Interviewer: What is the target?

Designer: A helix-turn-helix domain protein from an unclassified Caudoviricetes virus, possibly just one domain of it. The site combines hydrophobic residues in helices with loops rich in acidic side chains.

Interviewer: The binder is a nanobody, and numbering runs sequentially along each chain, not by an antibody scheme.

Target: MKQMKPYGLVDRNIILNKNLSLEAKGIYGILMSLDGTDFELDEICECVSEGKEVVEKALNELVNHGFISFEK

Starting nanobody: QVQLQESGGGLVQPGGSLRLSCAASGSISSLASVGWYRQDPGKGRELVALIILSREPKYAGSVKGRFTISRDNAKNTVYLEMSSLKPEDTAVYYCNAIRVSTTPDASEFWGQGTQVTVSS

Computed backbone of the complex, before any changes:
Amino acid sequence: MKQMKPYGLVDRNIILNKNLSLEAKGIYGILMSLDGTDFELDEICECVSEGKEVVEKALNELVNHGFISFEK
Amino acid sequence: QVQLQESGGGLVQPGGSLRLSCAASGSISSLASVGWYRQDPGKGRELVALIILSREPKYAGSVKGRFTISRDNAKNTVYLEMSSLKPEDTAVYYCNAIRVSTTPDASEFWGQGTQVTVSS
């Protein structure tokens, strides 16, 4: 499990983006708050009360906008 | 951090079947993307089959209907079920996995490859 930092920095062009859902912005904030740049699904899911389905929907939004990557 | 090891390759006659296995040292359910690629000598690796998150599997047109990718989270293994094999399927087959990343260069993991040879 990655060490959690006391603060994360967010890209304003992402967090203020009107085309992203609250869930996508929340997941983005989690990713920017976890240590490192690469993450396992389980460690992301451990940071929310919602189920994996909600997390995956948020991840799909972020990748479709090009803000994260997990496809090639 | 994630190590992938393929097995199940070999020599088979046209029309035959094989099952490839990819064992992971980490949790396969924690990886955003898992898939199979293949490579002919002197060429690049081409996608064969891919699972991204909980989406429906994707296949190369040349294998659609003949190959099936699946993930067994309990065994921490990804499978490629190959049927109706053709000489054109001869290649080294590689397992691939990708994590979620905030950078363009997500952590990508490859196995060592397993040879599949389809010959009469």

How should I read the comparisons?

Designer: All structures and interface outcomes are computed, not measured. Each mutant is built on and compared with the baseline, the best design so far.

Interviewer: What does R99D in CDR3 do?

Designer: It ranks far worse, with no reliable pose. The arginine lies against the target's D38 and F39. Aspartate puts a negative charge near target D38 and E40, so repulsion is a likely cause.

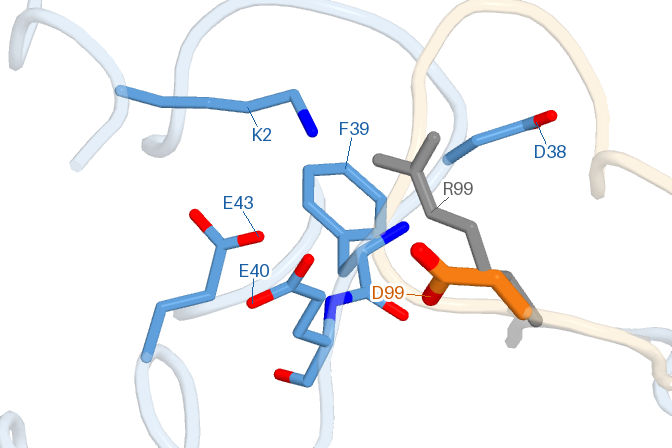
R99D is overlaid on the earlier pose near target D38, F39 and E40, with the old side chain gray, the new one orange and target residues blue. Throughout, dashed lines are the polar contacts of just the one model drawn; the description keeps to bonds found in a majority of the models.

Interviewer: And L53F, in CDR2?

Designer: It is predicted to impair binding severely. Leucine nestles against the target's L41, E56 and F70, whereas the mutant cannot be placed with confidence. A rigid aromatic ring may be too bulky there.

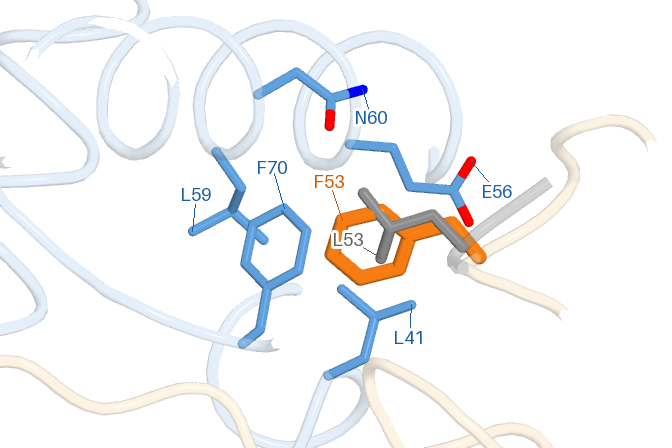
L53F is shown with target L41, E56 and F70.

Interviewer: What about V100L in CDR3?

Designer: That is far inferior by the score, and its pose is uncertain. Valine hydrogen-bonds backbone to backbone with target F39 and touches I44, L59 and F70. Leucine is longer and branches farther out, which probably spoils a close fit.

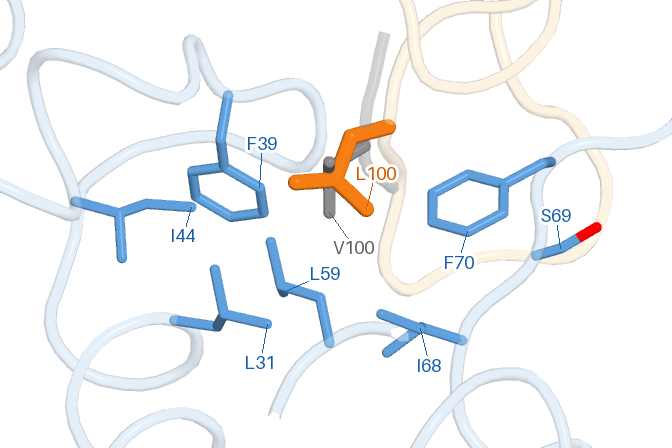
V100L is shown with target F39, I44, L59 and F70.

Interviewer: How does L31F+L53I+T102I fare?

Designer: It ranks better and becomes the baseline. The binder's position 31, in CDR1, only grazes target L41 either way. I53 keeps leucine's contacts, adding target L59 and a backbone hydrogen bond to N60. In CDR3, I102 retains the backbone bond to target T37 and the packing on L31 and M32, and now also packs on T37 and F39.

Elsewhere, binder R55 gains a hydrogen bond to N64 and R99 trades D38 contact for a salt bridge with E40, while S54 loses its backbone bond to E56. Fuller hydrophobic packing may help, but no substitution can take the credit alone.

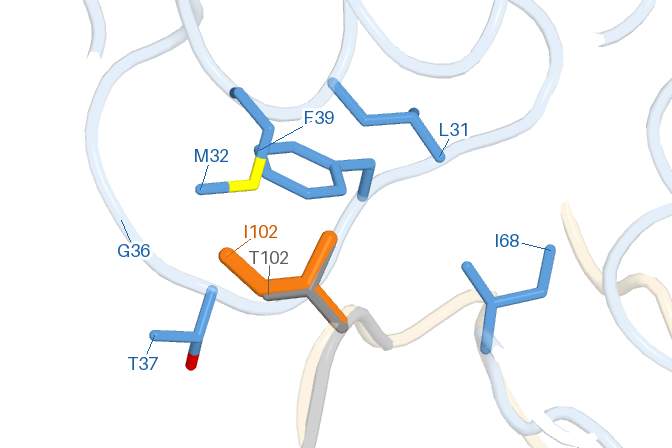
T102I is shown with target L31, M32, T37 and F39.

Interviewer: What happens with S30T in CDR1?

Designer: It ranks about the same, so serine stays. Both residues rest on target E40 and share a backbone hydrogen bond with L41. The extra methyl finds no new partner.

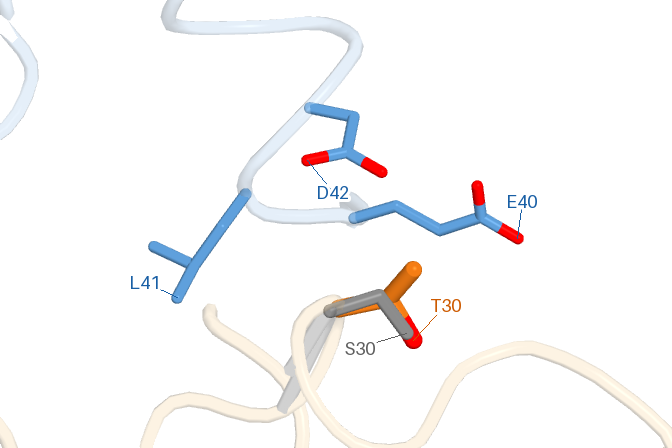
S30T is shown with target E40, L41 and D42.

Interviewer: And S101E in CDR3?

Designer: Predicted binding is badly impaired, and no dependable pose emerges. Serine hydrogen-bonds to target D38 and the T37 backbone, while its own backbone pairs with S69. Glutamate probably crowds this spot, besides bringing like charge toward D38.

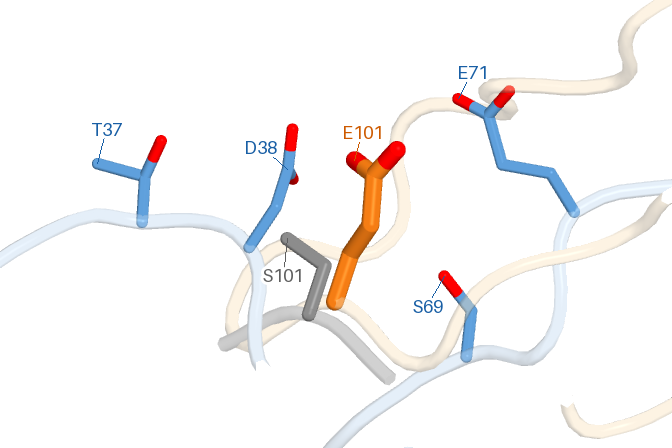
S101E is shown with target T37, D38 and S69.

Interviewer: What comes of S27K+A106P?

Designer: The pair is superior by the score and is carried forward. In CDR1, S27 has no lasting contact, but lysine forms a salt bridge with target D42. In CDR3, proline rests on target S69 as alanine does, and binder E108 gains packing on K72. The charge pair or a stiffer loop could be responsible; their effects aren't separated.

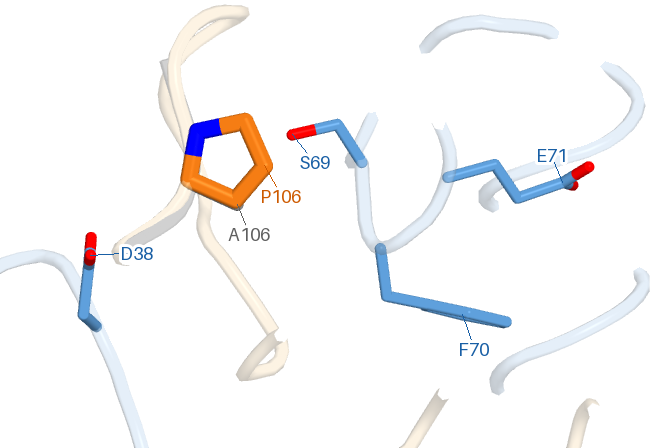
A106P is shown with target S69, F70 and E71.

Interviewer: How about V100I+I102W?

Designer: It ranks worse. Both backbone bonds survive. I100 picks up packing on target F39 and L41 but loses I44, and W102 reaches additionally to Y28 and I68. Meanwhile binder I98, T103 and S107 lose their packing on K72, T37 and D38, respectively. The added bulk may shift the rest of CDR3.

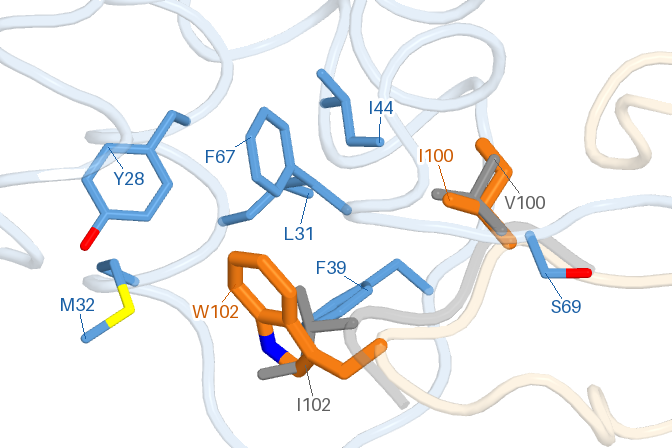
V100I+I102W is shown with target Y28, L31, M32, F39 and I44.

Interviewer: What is the result for S29L+I52Y+I98V?

Designer: It is far inferior by the score. Position 29 in CDR1 remains marginal. In CDR2, Y52 keeps isoleucine's packing on target F70 and E71 and adds a hydrogen bond to E71, but binder R55 loses both its E71 salt bridge and its N60 hydrogen bond. In CDR3, I98 covers target F70, E71 and K72, whereas the shorter valine only brushes F70 and E71. Either loss could matter.

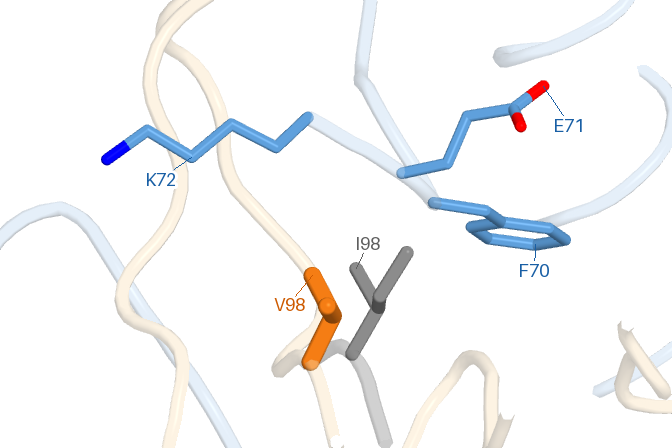
I98V is shown with target F70, E71 and K72.

Interviewer: And S54D+S107D?

Designer: The ranking is essentially unchanged, so the baseline stands. In CDR2, D54 exchanges serine's hydrogen bond to target E56 for contact with E56, K57 and N60. In CDR3, D107 keeps the backbone bond and packing with target D38, but replaces the other hydrogen bond with an approach of like charges. Binder S29 gains a backbone bond to K52, and R55 packs on N60. Gains and losses may cancel.

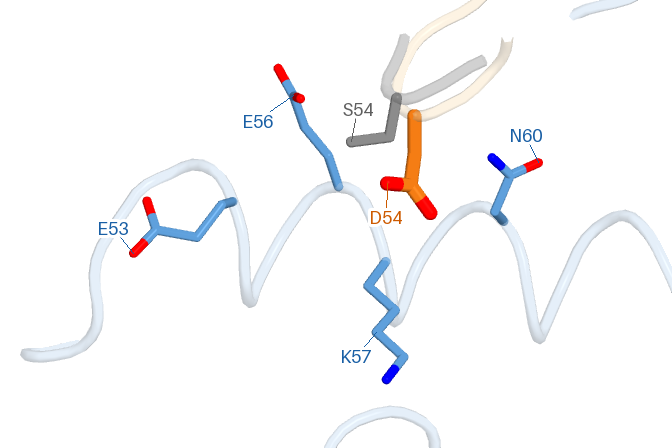
S54D is shown with target E56, K57 and N60.

Interviewer: What does S29D+I98Y+E108I do?

Designer: It is predicted to impair binding greatly. D29 turns a faint contact into a salt bridge and backbone bond with target K52, and Y98 touches the same residues as isoleucine. But I108, in CDR3, gives up glutamate's salt bridge and packing with target K72. Binder R55 and I52 lose their hold on E71, and S30 its packing on E40. New hydrogen bonds from binder S30 and S33 to the target backbone apparently cannot compensate. I suspect the losses around E71 and K72.

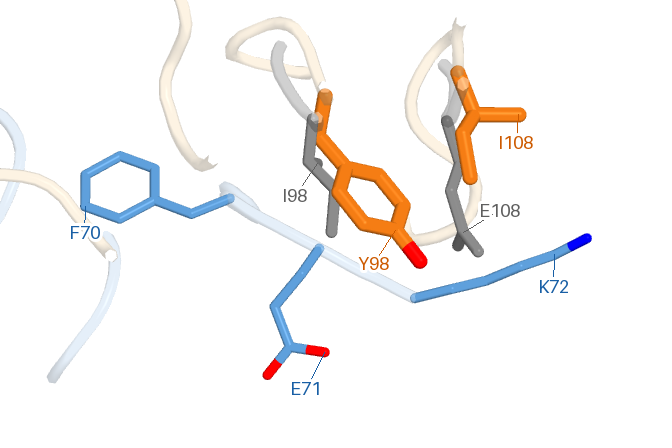
I98Y+E108I is shown with target F70, E71 and K72.

Interviewer: What if I53L restores the original leucine?

Designer: It ranks level with the baseline, which keeps isoleucine. Leucine still meets target L41, E56 and F70, dropping L59 and the N60 backbone bond, while binder S54 regains its backbone bond to E56. This suggests that L53I alone does not account for the earlier triple mutant's gain.

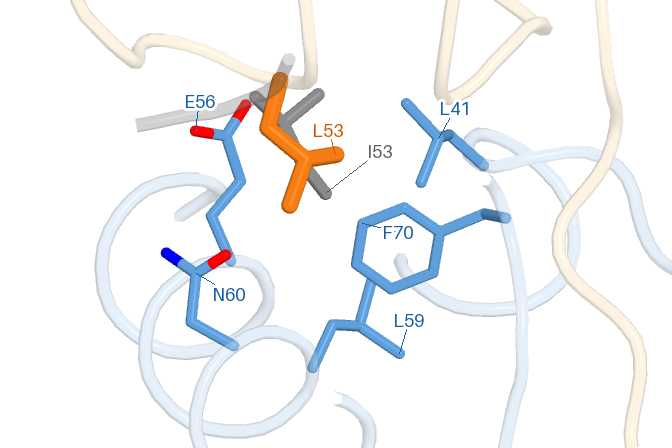
I53L is shown with target L41, E56, L59 and F70.

Interviewer: And S107P?

Designer: The score is about even, and serine remains. Proline stays against target D38 but lacks serine's hydrogen bonds, and binder S101 also loses its bond to D38. In exchange, binder R99 forms a salt bridge with D38 and P106 reaches F70. That aspartate seems to accept alternative partners.

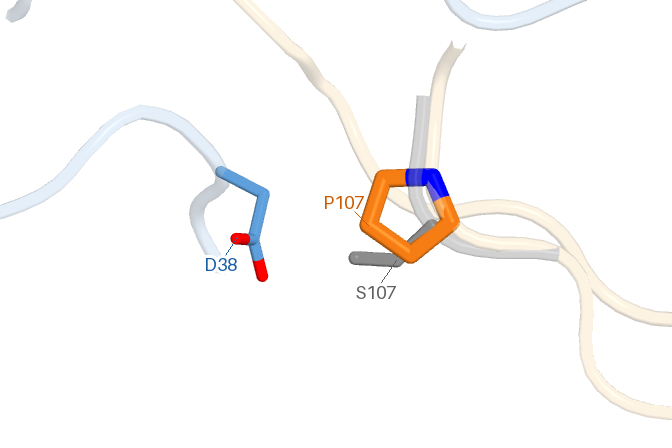
S107P is shown with target D38.

Interviewer: How does I53A compare?

Designer: It ranks far worse. Alanine still touches target E56 and F70 but loses L41, L59 and the N60 backbone bond, although binder S29 gains a bond to K52 and R55 packs on N60. With leucine tolerated and phenylalanine not, I infer that this space suits a medium-sized aliphatic side chain.

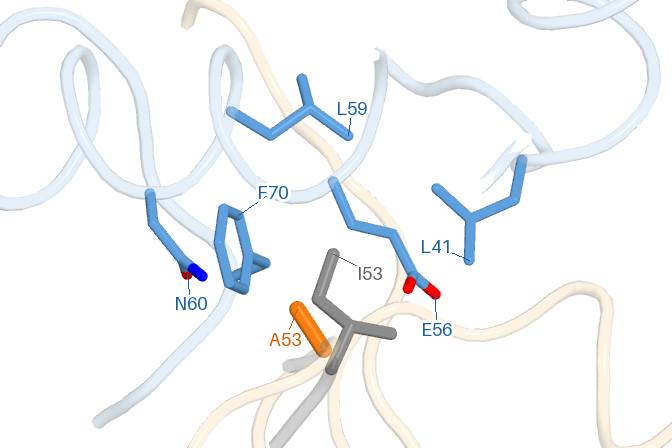
I53A is shown with target L41, E56, L59 and F70.

Interviewer: What about S30A?

Designer: Predicted binding hardly moves, and the substitution is not kept. Alanine preserves the contact with target E40 and the backbone bond to L41. Since serine, threonine and alanine rank alike, the hydroxyl appears dispensable.

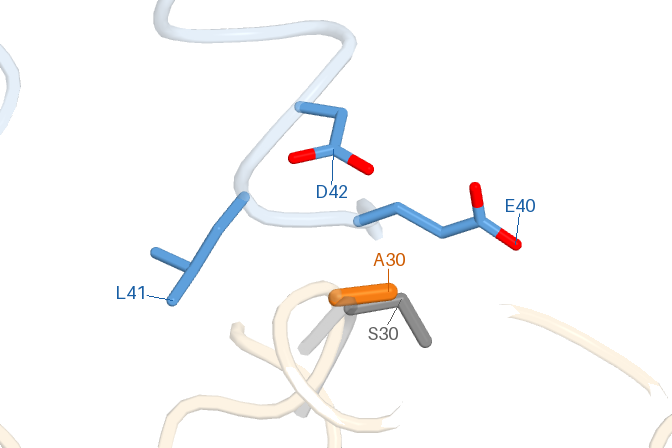
S30A is shown with target E40, L41 and D42.

Interviewer: And F31M+A32G+I102Y?

Designer: That mutant is far inferior by the score, with no trustworthy pose. In the baseline's CDR1, F31 skims target L41 and A32 sits on F70, while I102 fills the patch around target L31, M32 and F39. Glycine removes a packing methyl and tyrosine adds bulk. Either might hurt, but these substitutions cannot be disentangled.

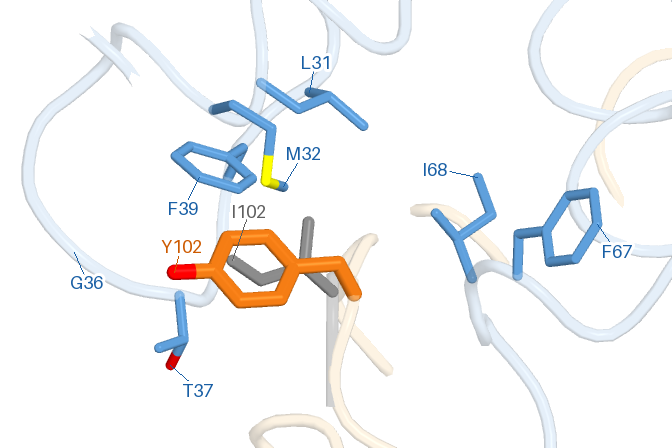
I102Y is shown with target L31, M32, T37 and F39.

Interviewer: What happens with S54G?

Designer: It is predicted to improve binding and becomes the baseline. Serine's hydrogen bond to target E56 disappears, and glycine only grazes E56 and N60, so the contacts don't explain the gain. Perhaps glycine allows a CDR2 backbone shape that is harder for serine or aspartate.

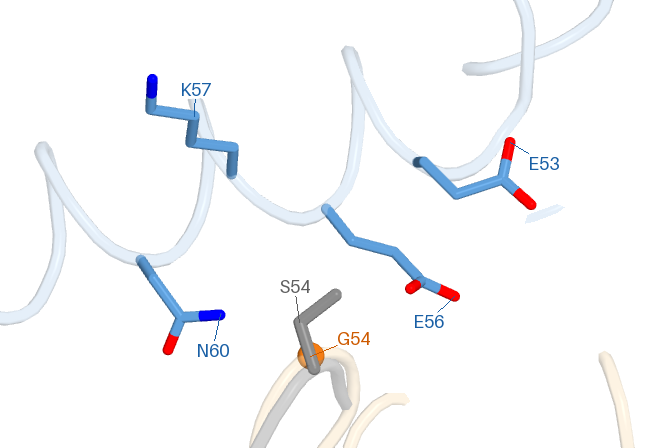
S54G is shown with target E56, K57 and N60.

Interviewer: And S101L?

Designer: It ranks far worse, leaving no credible pose. Leucine cannot make serine's side-chain hydrogen bonds to target T37 and D38. As both charged glutamate and nonpolar leucine fare badly here, size is a plausible shared problem.

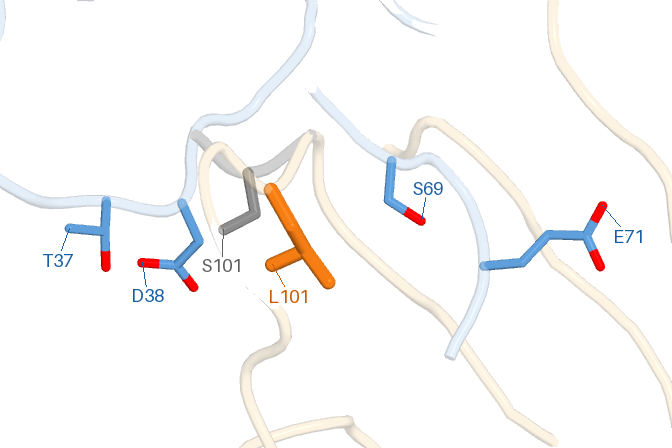
S101L is shown with target T37, D38 and S69.

Interviewer: Which design is best overall?

Designer: The one carrying S27K+L31F+L53I+S54G+T102I+A106P. It ranks far better than the start, and its interface is predicted with confidence.

Final nanobody: QVQLQESGGGLVQPGGSLRLSCAASGKISSFASVGWYRQDPGKGRELVALIIIGREPKYAGSVKGRFTISRDNAKNTVYLEMSSLKPEDTAVYYCNAIRVSITPDPSEFWGQGTQVTVSS

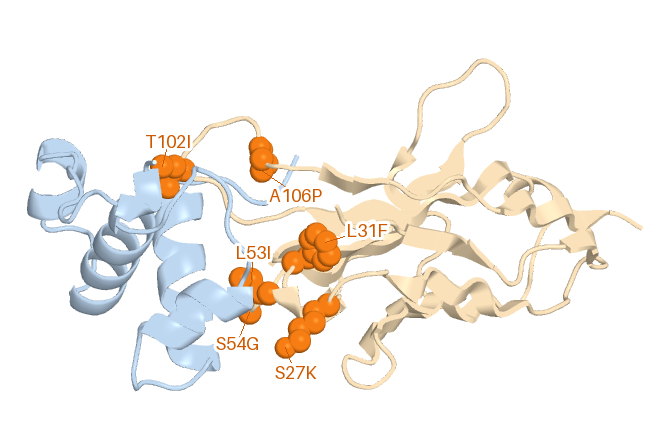
The final complex shows the target in pale blue and the binder in pale orange, with side chains that differ from the start as orange spheres.

Interviewer: So what does this target want from a binder?

Designer: The predictions favor a closely fitted CDR3 whose backbone pairs with target T37, F39 and S69. That means valine at binder position 100 against target I44, L59 and F70, and a small serine at 101. Isoleucine suits 102, over target L31, M32 and F39, though that evidence comes from combined substitutions. CDR2 does best with isoleucine or leucine at 53 and glycine at 54.

Around this core, the favored design matches charges: binder K27 with target D42, R99 with E40, R55 with E71, and D105 and E108 with K72. Binder A32, I52 and I98 cover target F70. Positions 30 and 107 tolerate the small residues tried.

The predictions argue against aspartate at 99, larger side chains at 100 or 101, and phenylalanine or alanine at 53. Less certainly, they discourage aromatics at 102 and changes that loosen the hold on target E71 and K72. Extra contacts at one position are no guarantee of a better rank when neighboring contacts are lost.